Mutations in a minibinder against a Staphylococcus delphini HicB-like antitoxin domain protein

Target sequence: MKYHFYAVLQQEGTDYNVYFPDLPGVITCGSDIEEAVFMAQDALKGHLFVMEDDNDAIPRPSKFQELMNNLDTNEQLQLVTVETYQ

Starting 92-residue binder: EEEERERRRRRLLRMFREYLDDMRDLLPKKIRRSIRRGLRELLEGVGDDDSEDVFRGFADEIVEEVERRRKRRPYVINGRLMLRRALRRSAQ

Backbone model:
């Protein structure tokens, strides 16, 4: 399955925290944007793989417009695309 | 009973709030909120026979993973996987 979810990259000093508004409890970080995006892809793929294995309902991803009003000034959106084997 | 289940849920959430407060110097508020929301969703699927010891072990795993930040290494939290490992361990 191929999935697209927005991650929020939250800048903290020179580092970035990563969370997914539609997938609470999926959290990672990176030392720059490139690492944060890589870690976001890895975390998202692992989370969705477990959800598929458990036959859990996977939420519909929010649209960009639905998310941008809730961002702090140190936050930005990144569309993250992953593919699971199922 | 439903009242007993809800009281247990509130107690477990309070325990996790205490753990997240201990990580305040490592995790900003929105990140701690995401962890708390993920836990609430997981607790809705947990049976009555699961013990507080299972959830303490789960909380300890989260803290241990986040401590990687002090070593300037990225951390990954996957609450579903961490909780399932804790539950599987208690069933053995």

The binder met the target along strands carrying N17, Y19 and I27 to C29, the loop at P24, and a helical face running from M39 to D54. It made these contacts through helices 2, 3 and 4 and nearby loops. All structures and binding outcomes here were computed, and none was measured in an assay. Each round mutated the template, meaning the best design so far, and was compared with it. Residues belong to the binder unless identified as the target's.

Round 1. For I77W+R80W, predicted affinity was sharply down. Loop residue I77 had packed on target I27 and shared a backbone hydrogen bond with it. R80, in helix 4, had lain against target H47, V50 and M51 and formed a salt bridge with target D56. The variant could not be placed reliably on the target. Two bulky indoles may have crowded the interface, but their effects could not be separated.

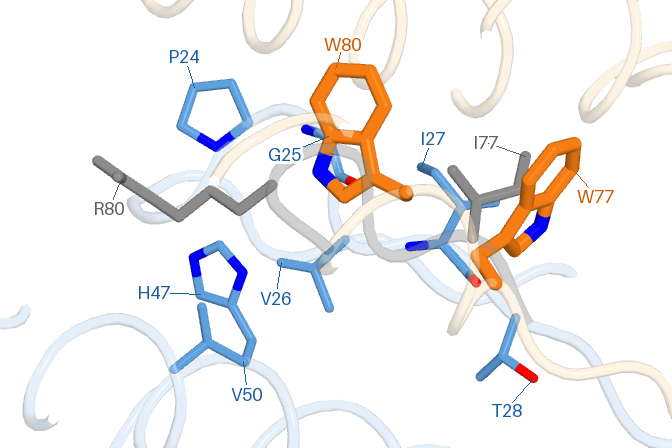
I77W+R80W overlaid on the template's pose near target I27, H47 and V50, with old side chains gray, new ones orange and target residues blue. Only one of the repeated predictions is pictured each time, with dashes for its possible hydrogen bonds; some don't hold up in repeat predictions, and the text doesn't count them.

Round 2. The V76S+R80E variant was predicted to engage the target less strongly than the template did. In the loop, S76 replaced valine's glancing contacts with a hydrogen bond to the backbone of target I27. E80 kept the packing on target H47, V50 and M51 but brought a negative charge close to target D54 and D56. Repulsion was a plausible cause, although a cost from S76 could not be excluded.

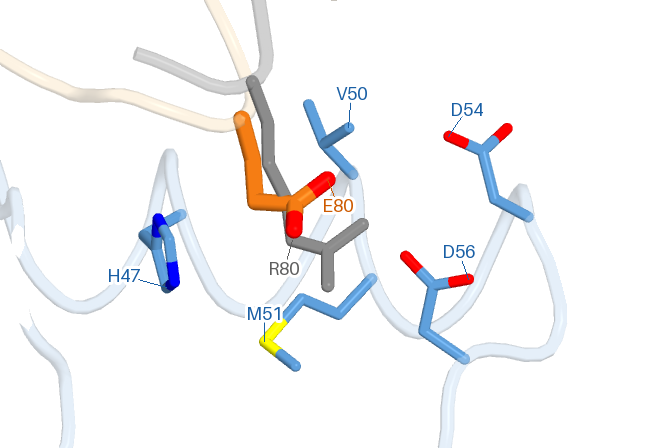
R80E beside target H47, V50, M51, D54 and D56.

Round 3. When L26R+R84F was put into the binder, predicted affinity fell. Position 26, in helix 1, made no lasting target contact with either side chain. In helix 4, F84 gave up arginine's salt bridge with target D54 and packed on target V50. The hydrophobic contact may have been a poor exchange for the charge pair, though L26R could also have disturbed the binder's fold.

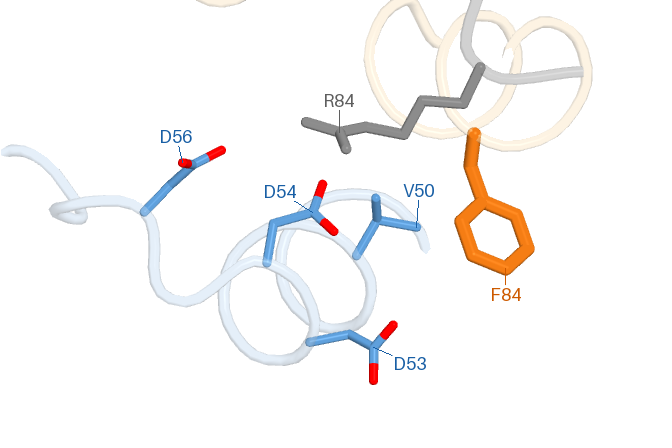
R84F with target V50, D53, D54 and D56.

Round 4. For R80P, predicted affinity was down. Proline retained contact with target H47 but lost target V50, M51 and the salt bridge to D56. Elsewhere, R72 replaced R69 as the partner of target D15. In this template, the reduced contact at position 80 probably went uncompensated.

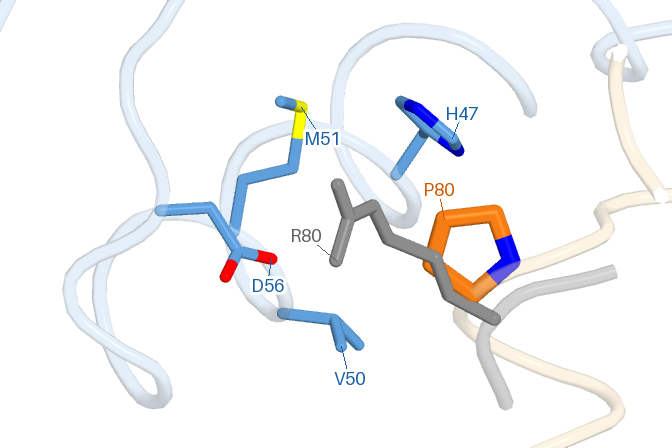
R80P with target H47, V50, M51 and D56.

Round 5. The R37H+E41V variant was predicted to bind less strongly than the template. Both original helix 2 residues had packed on target P24. H37 still did so, whereas the shorter V41 made no persistent contact. Reduced coverage of the proline may have mattered, but neither mutation was tested alone.

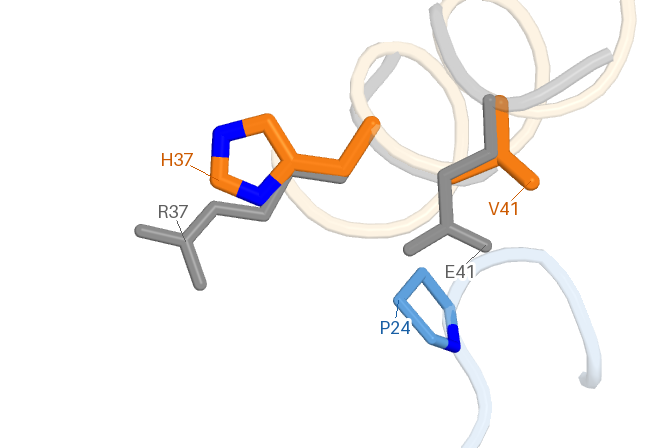
R37H+E41V beside target P24.

Round 6. With R80L+R89A in the binder, predicted affinity fell steeply, and no dependable bound arrangement emerged. R89, further along helix 4, had made no stable target contact. Leucine at 80 could in principle suit target V50 and M51, but could not pair with target D56. Without a reliable structure, the cause remained open.

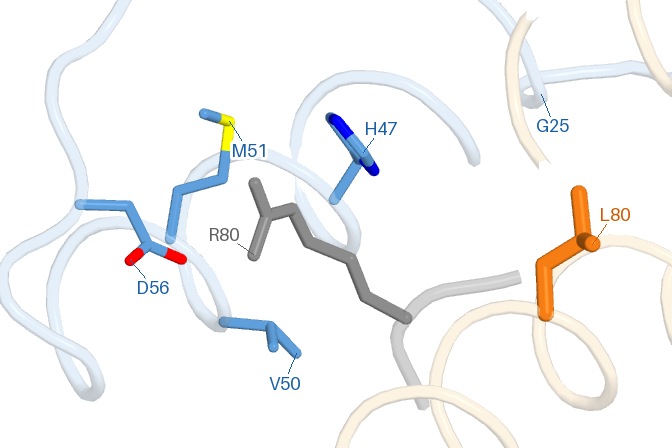
R80L overlaid on the template's pose near target H47, V50, M51 and D56.

Round 7. For R84Y, predicted affinity was down. Tyrosine packed on target F49, V50 and D53 but lost the salt bridge to target D54, and R69 lost its bridge to target D15. Together with round 3, this suggested that the acidic end of the target helix preferred a positive charge to an aromatic ring.

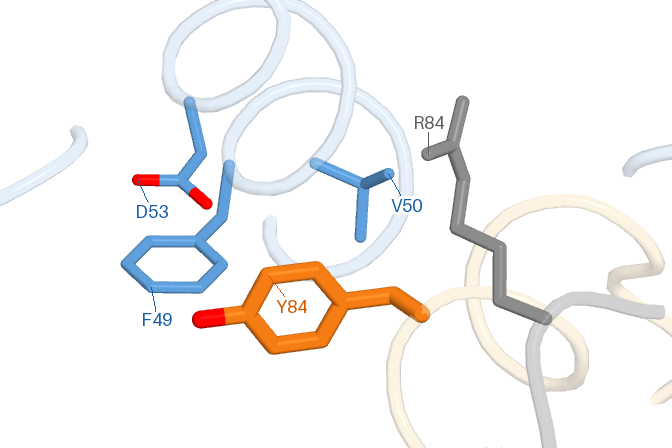
R84Y with target F49, V50 and D53, the old binder overlaid on the new pose.

Round 8. The E65F variant was predicted to engage the target more strongly than the template did, and became the new template. E65, in helix 3, had made no sustained target contact, whereas F65 packed on target I27, T28 and C29. R69 and P74 also gained contact with target C29, and R72 formed a salt bridge with target D15, while Y75 ceased to pack on target I27 and T28. The ring probably helped by covering a largely nonpolar stretch of strand that a carboxylate suited poorly.

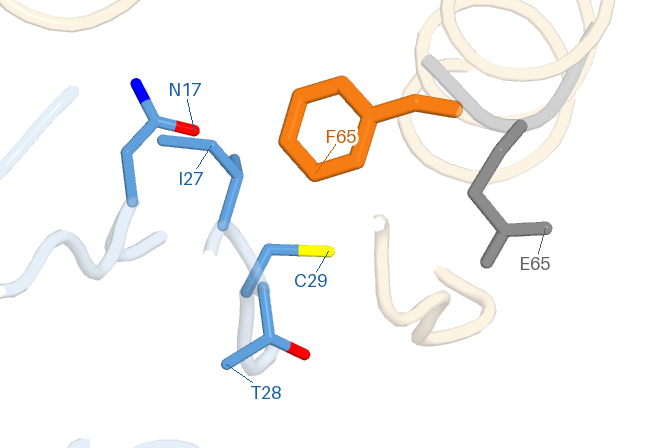
E65F with target N17, I27, T28 and C29, the old binder overlaid on the new pose.

Round 9. When R72F was introduced, predicted affinity fell sharply. R72, in the loop after helix 3, had paired with target D15, which phenylalanine only grazed. A hydrophobic ring could not replace that interaction and was probably ill suited to this polar edge of the site.

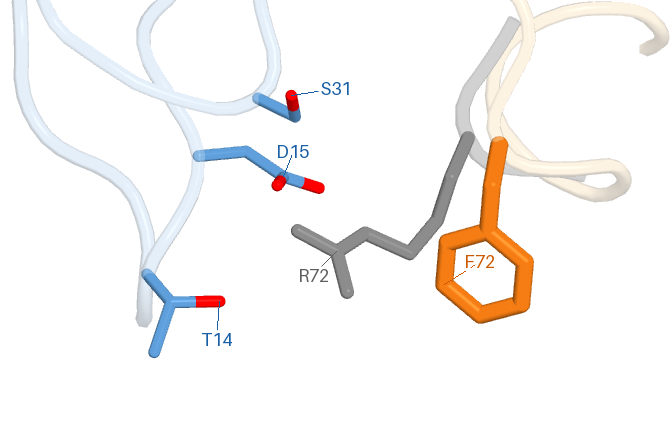
R72F near target T14, D15 and S31.

Round 10. For N78Y, predicted affinity was down. Loop residue N78 had rested against target H47. Tyrosine instead hydrogen-bonded to target D42 and packed on target G46. The new contacts apparently did not make up for leaving the histidine, or the ring was too large for the position.

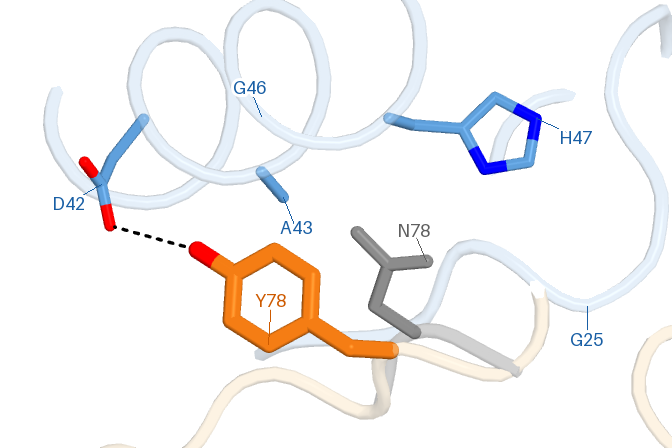
N78Y with target D42, A43, G46 and H47.

Round 11. The G38I+R69H variant was predicted to bind far less strongly than the template, and its placement on the target was uncertain. G38, in helix 2, had lightly touched target P24 and G25. R69, in helix 3, had formed salt bridges with target E12 and D15, hydrogen-bonded to target N17 and packed on target C29. A branched side chain may not have fitted where glycine had been, but the two mutations were not tested separately.

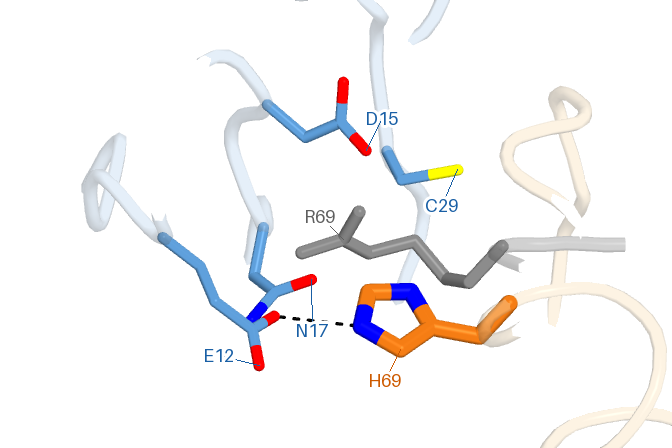
R69H with target E12, D15, N17 and C29.

Round 12. When R69A was put into the binder, predicted affinity held about level, and the template was retained. Alanine lost both salt bridges and the hydrogen bond, and only brushed target C29. Arginine's polar contacts therefore seemed to add little net benefit, perhaps because water competed for them. This pointed toward G38I in round 11, although histidine might have carried its own penalty.

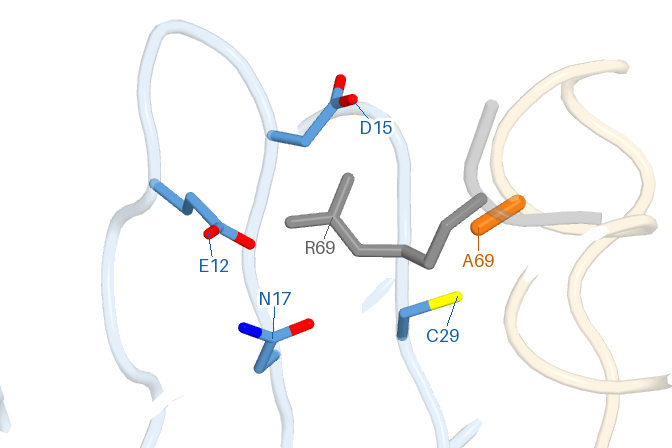
R69A with target E12, D15, N17 and C29.

Round 13. For V76I, predicted affinity was essentially flat, and the mutation was not carried forward. Valine had packed on target A43, and isoleucine extended this to target T28, M39 and D42. The position appeared to have room for an extra methyl group without profiting from it.

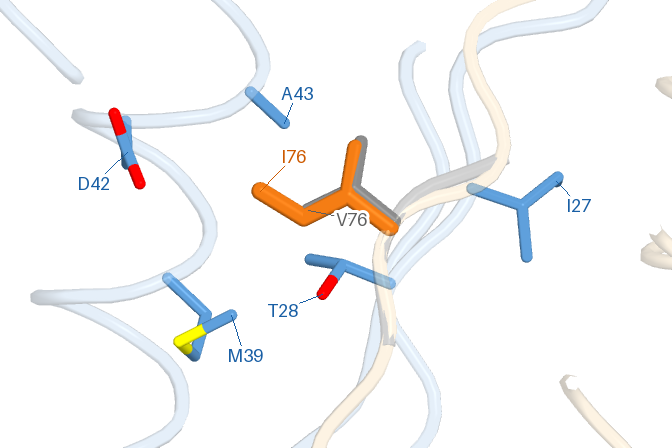
V76I with target I27, T28, M39, D42 and A43.

Round 14. The Y75L variant was predicted to engage the target far less strongly than the template did. Both residues made the same backbone hydrogen bond to target T28, so the contacts did not explain the loss. The tyrosine ring may have supported the shape of the binder's own loop.

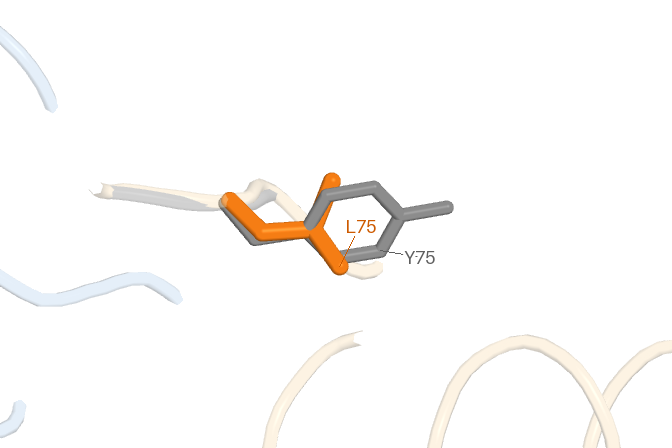
Y75L, with no target residue near enough to be drawn.

Round 15. With I31V+R69L in the binder, predicted affinity fell. I31, in helix 2, had packed on target N17, Y19 and I27, and the shorter valine no longer reached the tyrosine. L69 kept only the packing on target C29. Because alanine had been tolerated at 69, I31V was the likelier cause, though it was not isolated.

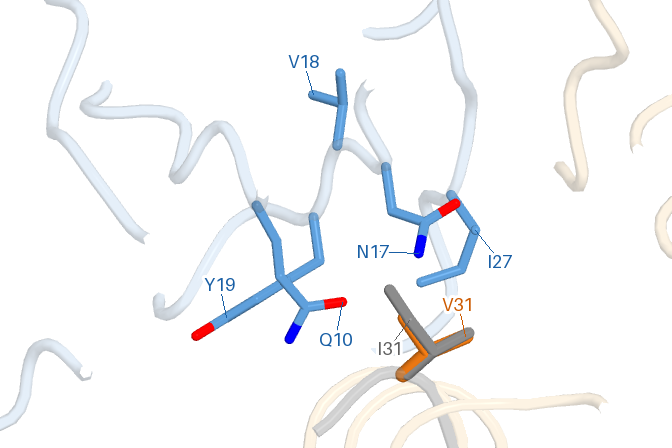
I31V with target Q10, N17, V18, Y19 and I27.

Round 16. For N78S+R80P, predicted affinity was up, and the variant became the template. S78 hydrogen-bonded to target H47, where asparagine had only packed. P80, at the start of helix 4, lay against target H47 and V50, giving up target M51 and the salt bridge to D56. L81 gained contact with target G46, R72 packed on target S31, and R69 lost its bridge to target D15. Serine and proline may together have seated the helix more closely. R80P alone had lowered predicted affinity in round 4, but that template also lacked F65, so the gain could not be assigned to S78 alone.

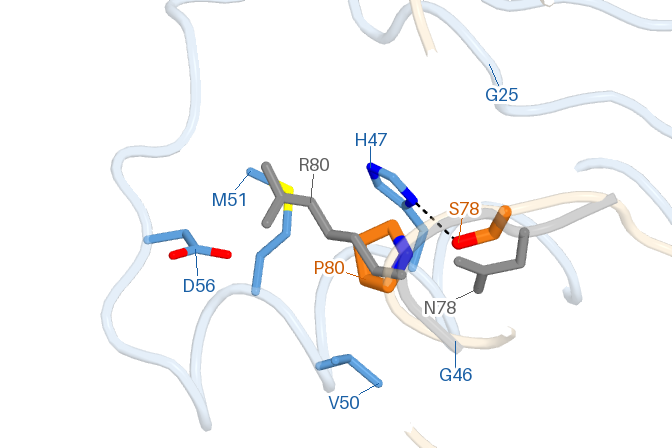
N78S+R80P with target G46, H47, V50, M51 and D56.

Round 17. The V76I+I77V variant was predicted to bind about as strongly as the template, which stayed unchanged. I76 again widened its contacts, adding target M39 and D42. V77 preserved both the backbone hydrogen bond and the packing with target I27. Either beta-branched residue seemed acceptable at these loop positions.

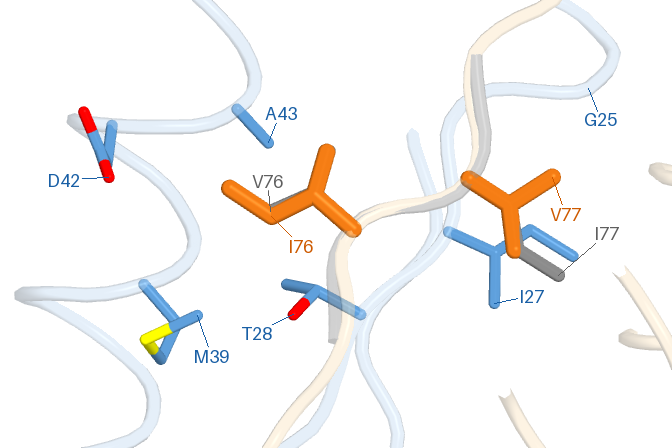
V76I+I77V with target I27, M39, D42 and A43.

Round 18. When I77F was introduced, predicted affinity fell. F77 kept the backbone hydrogen bond and packing with target I27, but I35, in helix 2, lost contact with that same residue. The larger ring may have displaced its neighbor, a reading consistent with the result for the W77 variant in round 1.

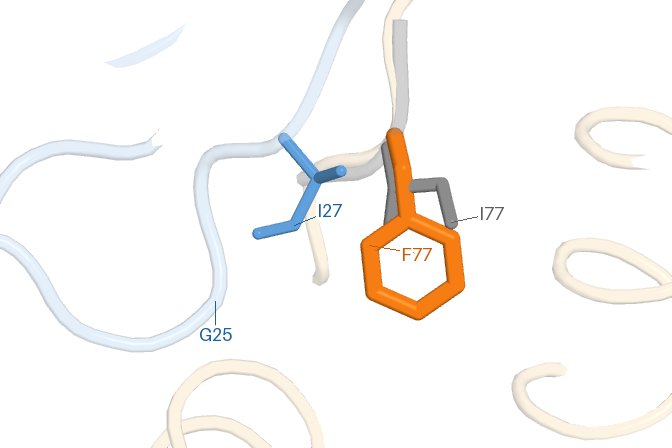
I77F beside target G25 and I27.

Round 19. For R72G, predicted affinity was down. Arginine had packed on target S31 in this template, and glycine made no lasting contact. Lost packing or a more flexible loop could have been responsible. As in round 9, replacing this long, charged side chain was unfavorable.

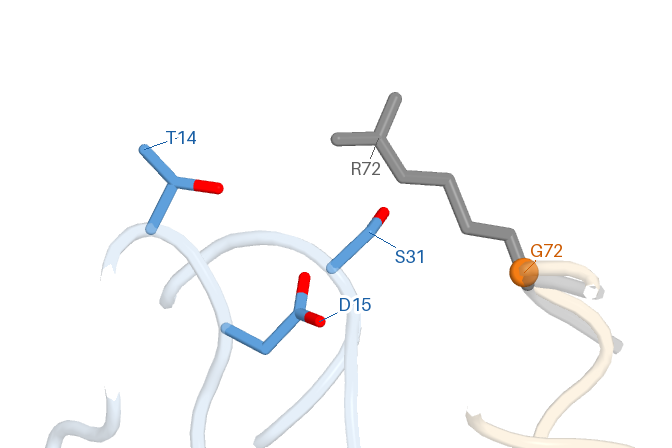
R72G near target T14, D15 and S31.

The best design was the round 16 template, carrying E65F+N78S+R80P. It had a confidently modelled interface and was predicted to bind far more strongly than the starting design.

Final sequence: EEEERERRRRRLLRMFREYLDDMRDLLPKKIRRSIRRGLRELLEGVGDDDSEDVFRGFADEIVEFVERRRKRRPYVISGPLMLRRALRRSAQ

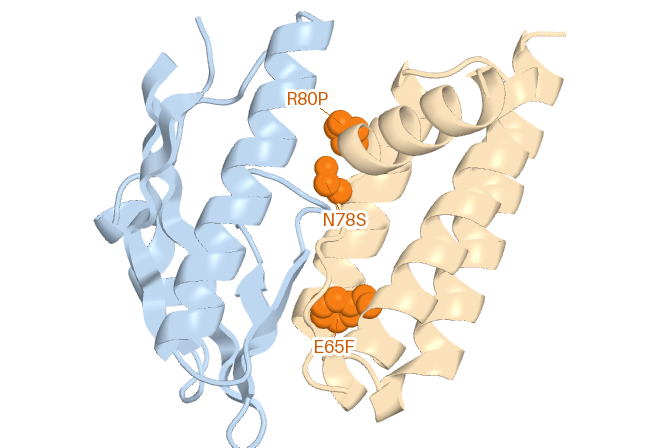
The final complex, with the target pale blue, the binder pale orange and side chains that differ from the start as orange spheres.

Overall, the predictions favored hydrophobic coverage of target I27 to C29, with phenylalanine at binder position 65, isoleucine at 31 and 35, and isoleucine or valine at 76 and 77. Backbone hydrogen bonds from S34, Y75 and I77 to target G25, T28 and I27, respectively, framed this patch, and tyrosine was strongly preferred to leucine at 75. Against target H47 and V50, the predictions favored a small hydrogen-bonding serine at 78 combined with proline at 80.

At the polar margins, they favored arginine at 72, near target D15 and S31, and at 84, facing target D53 and D54, whereas R69 could give way to alanine. K30 paired with target D72 and E75 in both the starting and final designs but was never varied. The predictions disfavored aromatic residues at 72, 77, 78 and 84. Less certainly, because these came from paired mutations, they argued against a negative charge at 80, bulk at 38 and shorter side chains at 31 and 41.